Designing a minibinder against ATPase inhibitor subunit zeta

The target is ATPase inhibitor subunit zeta from the Rhizobium/Agrobacterium group.

Target sequence: MVQSVSGLDWCPKDDTTFTIRARRNVLTGFWAGERLGLRGQELVLYAQALHLEDHRLPGDLDLVEKIQADFASAEVAISTADIHLALRSSHQQALRDSGCTD

Starting binder sequence: MEEEEDLSFEERRMRFLDKMFEILEKALEANAKAKKDKEEKKAILEDYFEEIYKVIEEAEKLADDAPSRAMYKSFKDMAEVLRERLQ

Every structure and outcome here is a computed prediction, not an assay measurement.

1. The starting binder is the first incumbent, or best design so far. Its L24 lies against target L45, A49 and L52, and Y48 against target L45 and Q48; D77 grazes target T19, and K35 has no steady partner. Is the L24V, K35E, Y48F, D77E variant predicted to bind more strongly or more weakly? More weakly. V24 touches only target Q48, F48 keeps the tyrosine's partners, and E77 gains a salt bridge to target R23. Lost hydrophobic contact may outweigh that gain, but no mutation is isolated.

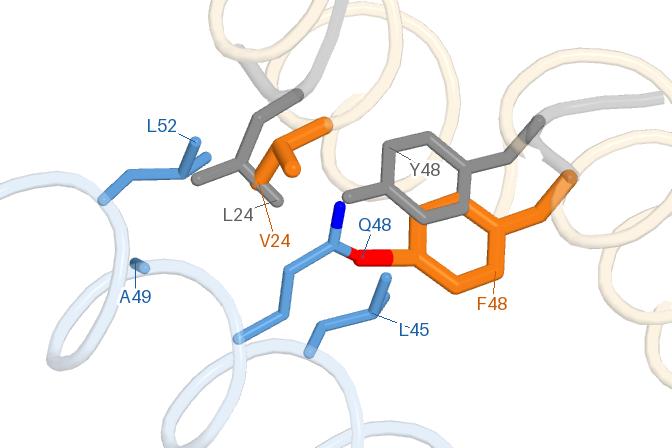
L24V and Y48F near target L45, Q48, A49 and L52, with old side chains gray, new ones orange and target residues blue. The close-ups each come from a single predicted structure, whose polar contacts are dashed; only those that persist from model to model count as bonds in the text.

2. Binder L82, on helix 3, nestles among target V26, F30, V44 and Q48. Is L82I a neutral change for predicted binding? No, it is detrimental. I82 loses target F30, and binder L86 loses target Q41. Isoleucine is just as greasy but branches closer to the backbone, which probably fits this patch less well.

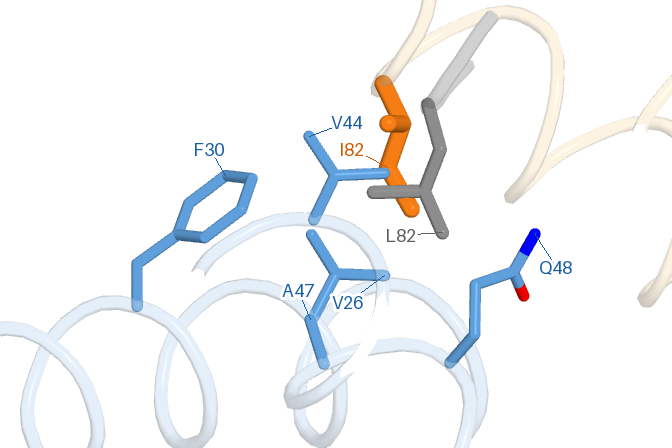
L82I near target V26, F30, V44 and Q48.

3. Binder F21 touches target L52, E53 and R56, while L24 covers target L45, A49 and L52. F75 meets target H51, L52 and H55, and R85 meets target F30. Suppose F21V, L24Q, F75M and R85D were introduced: what would happen to predicted binding? It would weaken greatly. The variant has no reliable placement, so its contacts cannot be read. Removing aromatic rings and adding polar groups plausibly strips the hydrophobic face.

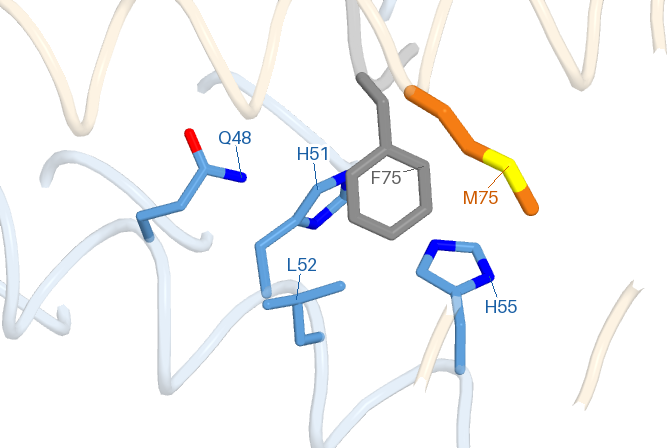
F75M, laid onto the incumbent's pose, near target H51, L52 and H55.

4. Binder M20 touches target L52, I52 skims target Q48, R85 rests on target F30, and K73 has no steady contact. How does the M20L, I52E, K73R, R85K variant fare in the prediction? About equally, so the incumbent stays. L20 keeps target L52, E52 hydrogen-bonds to target Q48, and K85 adds target V44 and a salt bridge to target E34. Extra polar contacts need not bring a net gain, perhaps because they compete with water.

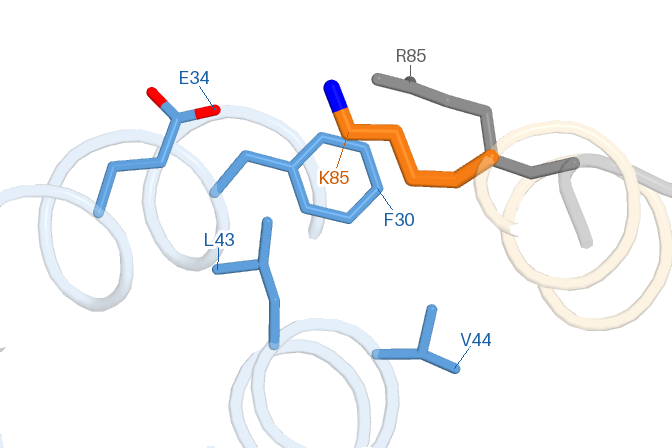
R85K near target F30, E34 and V44.

5. Binder F21 lies against target L52, E53 and R56. K41 touches target Q41 and pairs with target E42, binder L45 meets target Q41 and L45, and R12 has no steady partner. Is the R12A, F21Y, K41R, L45M variant a stronger or weaker predicted binder? A stronger one, and it becomes the incumbent with all four mutations. Y21 hydrogen-bonds to target E53, including its backbone. R41 keeps the salt bridge and adds hydrogen bonds to target Q41, while M45 keeps the leucine's partners. Adding bonds while preserving packing may explain the gain, though no single mutation can be credited.

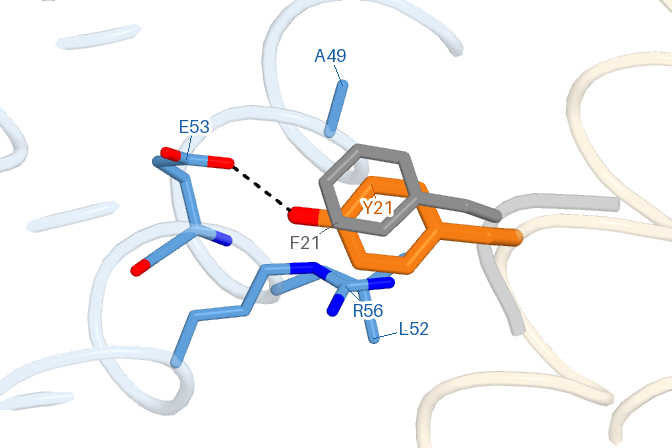
F21Y near target L52, E53 and R56.

6. Binder F49, on helix 2, only brushes target V44. Is F49L neutral as far as predicted binding goes? No, it is detrimental. L49 has no steady target contact, and the contacts of binder M78 and L86 shift. So faint a lost contact explains little; the ring may instead brace the binder's helices.

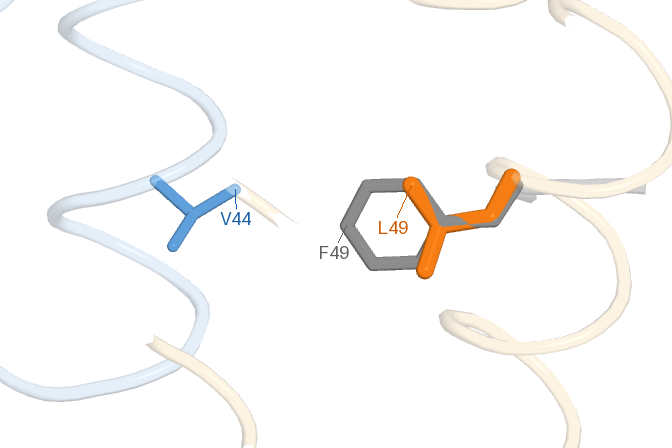
F49L near target V44.

7. In the incumbent, R85 touches target F30 and V44 and forms a salt bridge with target E34. Suppose R85Y were introduced: what would happen to predicted binding? It would improve, making this variant the incumbent. Y85 gives up the salt bridge but keeps target F30 and V44, and binder S74 gains a hydrogen bond to target H51. An aromatic ring probably covers this hydrophobic patch better than a flexible, charged chain.

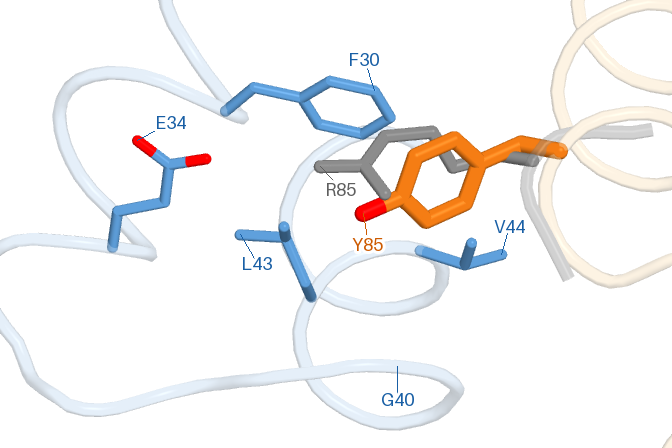
R85Y near target F30, E34 and V44.

8. Binder L24, on helix 1, now touches target L45 and A49. How does L24V alone fare in the prediction? About equally, and the incumbent stays. V24 keeps target L45 and trades target A49 for Q48. A smaller hydrophobic residue seems sufficient in this background, which cautions against blaming it alone for the first variant's decline.

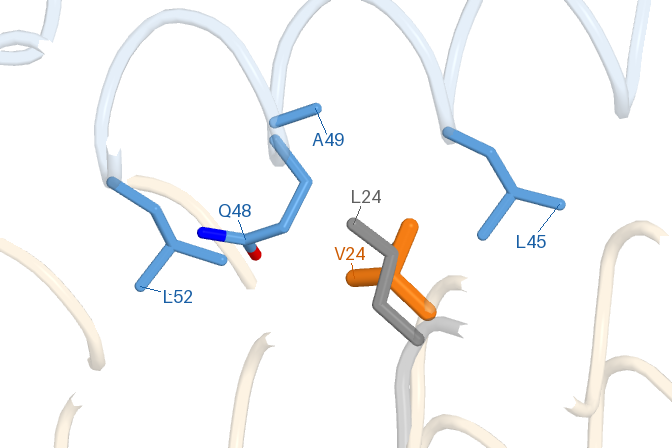
L24V near target L45, Q48 and A49.

9. Binder R13 hydrogen-bonds to the backbone of target H55, and R41 bonds to target Q41 and E42. Y48 engages target L45 and Q48, and S74 target F18 and H51. Is the R13Y, R41E, Y48L, S74P variant predicted to be stronger or weaker? Far weaker, with no trustworthy bound arrangement. Likely causes include repulsion between E41 and target E42, lost hydrogen bonds and a proline within helix 3, but they cannot be separated.

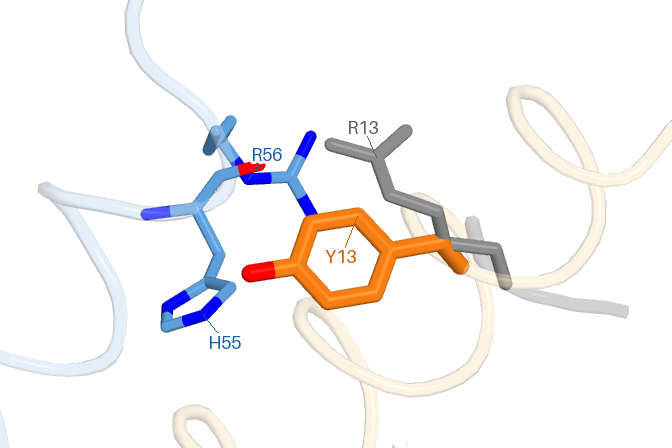
R13Y, laid onto the incumbent's pose, near target H55 and R56.

10. Binder K73 forms a salt bridge with target D15, in a loop. Is K73A a neutral change for predicted binding? Yes, neutral, and it is not carried forward. A73 has no steady target contact, while binder V81 picks up target V26. The salt bridge is probably worth little, as is common at an interface's edge.

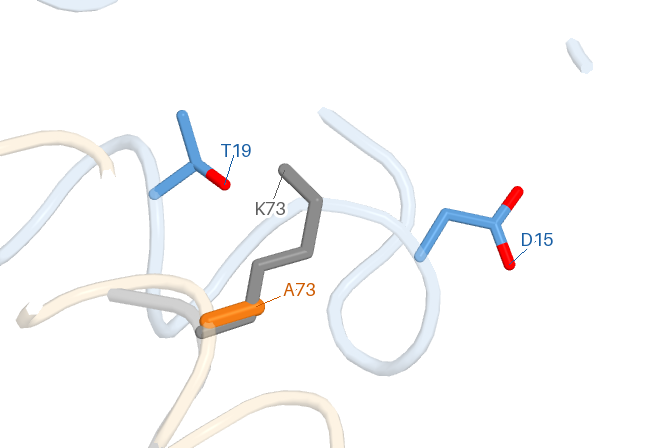
K73A near target D15 and T19.

11. Binder P67, early in helix 3, grazes target F18. Suppose P67K were introduced: what would happen to predicted binding? Little would change, so the proline stays. K67 leans on target F18, but a flexible chain at the rim presumably buries too little surface to matter.

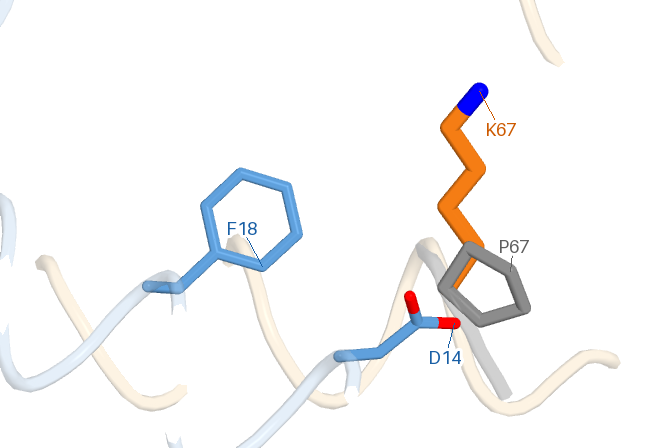
P67K near target D14 and F18.

12. Binder A70 sits against target F18. How does the A70R variant fare in the prediction? About equally, and the incumbent stands. R70 touches target D15 instead, without forming a salt bridge. It seems to exchange one modest peripheral contact for another.

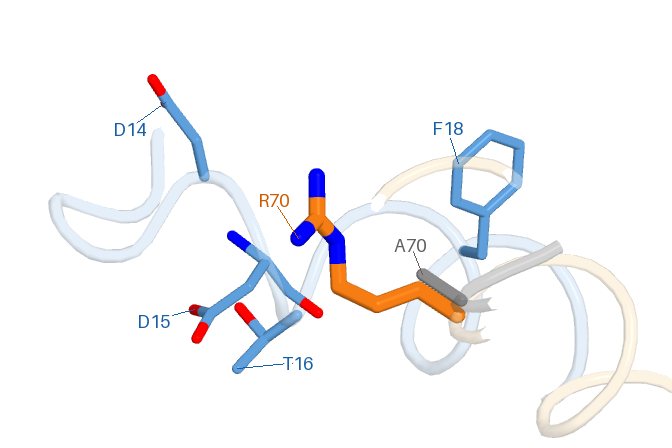
A70R near target D15 and F18.

13. Binder Y21 engages target L52, E53 and R56, and A27 touches target L45. R41 bonds to target Q41 and E42, and L82 sits among target V26, F30, V44 and Q48. Is the Y21K, A27W, R41M, L82D variant a stronger or weaker predicted binder? A much weaker one. K21 hardly reaches the target, and M41 loses the salt bridge, although W27 adds target Q41. D82 hydrogen-bonds to target Q48 but loses V26 and F30. Placing a charge in that hydrophobic patch is probably costly, though the other mutations may share the blame.

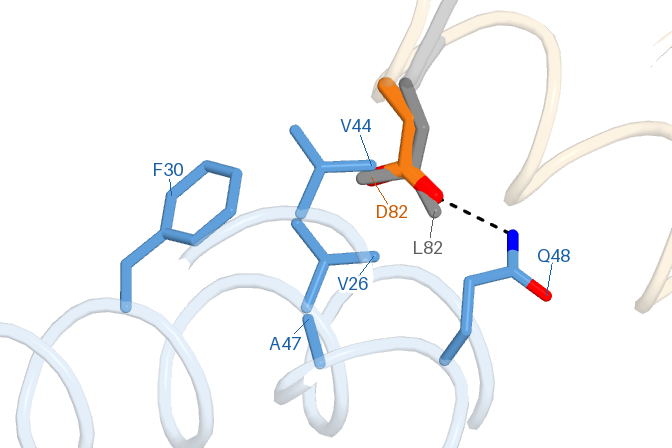
L82D near target V26, F30, V44 and Q48.

14. Binder N31 lightly brushes target Q41, E42 and L45. Is N31L neutral for predicted binding? Yes, and it is not kept. L31 settles against target Q41, but binder A27 loses target L45 and R41 loses its backbone hydrogen bond to target Q41. These gains and losses may cancel.

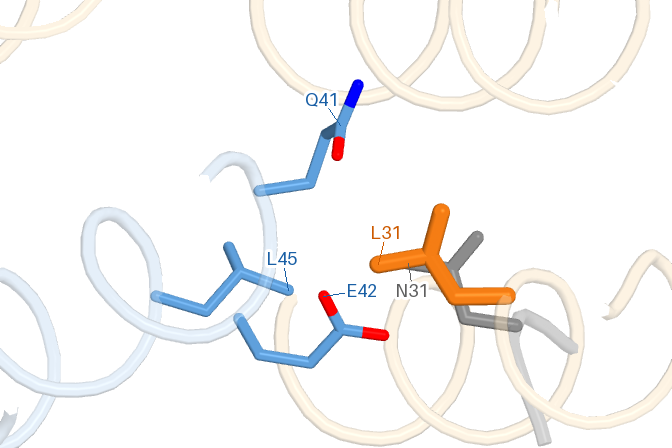
N31L near target Q41, E42 and L45.

15. Binder L17 touches target H55 and R56, M20 meets target L52, and P67 grazes target F18. S74 touches target F18 and hydrogen-bonds to target H51. Suppose L17A, M20H, P67K and S74P were introduced: what would happen to predicted binding? It would weaken sharply. A17 loses target H55, H20 puts a polar ring against target L52, and P74 loses the bond to target H51. P67K alone was neutral, so suspicion falls on the others, including a proline that may distort helix 3.

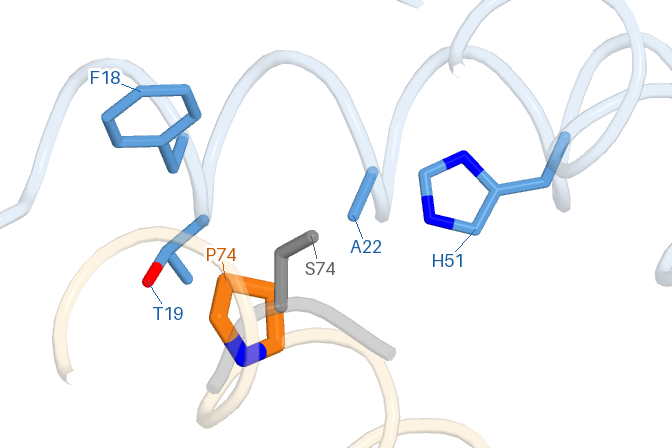
S74P near target F18, T19 and H51.

16. Binder V81 has no steady target contact. How does V81L fare in the prediction? About equally, leaving the incumbent in place. L81 finds no steady partner either, so the extra bulk apparently adds nothing to the interface.

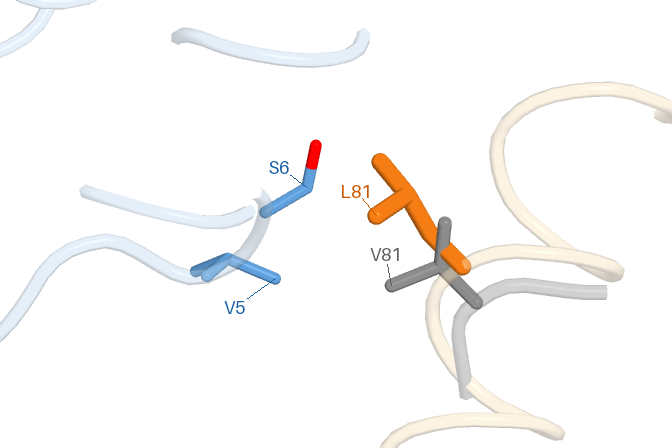
V81L with target V5 and S6.

The best design overall is the seventh variant, carrying R12A, F21Y, K41R, L45M and R85Y. Its interface is confidently modelled, and it is predicted to bind far better than the starting design.

Final binder sequence: MEEEEDLSFEEARMRFLDKMYEILEKALEANAKAKKDKEERKAIMEDYFEEIYKVIEEAEKLADDAPSRAMYKSFKDMAEVLREYLQ

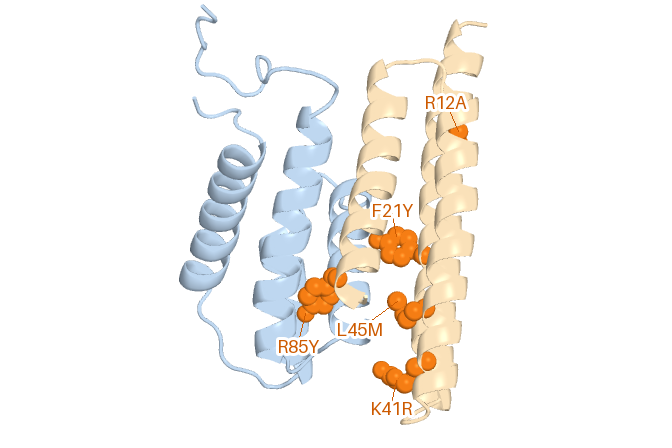
The final complex, with the target pale blue, the binder pale orange and side chains that differ from the start as orange spheres.

For this target, the predictions favor hydrophobic coverage bordered by hydrogen bonds. The clearest evidence concerns the patch around target V26, F30 and V44, where binder position 82 prefers leucine to isoleucine and position 85 prefers tyrosine to arginine. Binder 49 does better with phenylalanine than leucine, despite little direct contact.

Binder L17, M20, Y21, L24, M45, Y48, F75 and M78 cover the target helix from L45 to R56, and position 24 tolerates valine. The favored design also has tyrosine at 21 bonding to target E53, arginine at 41 engaging target Q41 and E42, and serine at 74 bonding to target H51, though none was tested alone.

The substitutions tried singly at binder 31, 67, 70, 73 and 81 make little predicted difference, and salt bridges from 73 and 85 appear dispensable. Judging from the combined variants, the predictions favor avoiding acidic residues at 41, 82 and 85, proline at 74, and several simultaneous losses of hydrophobic side chains from the binding face.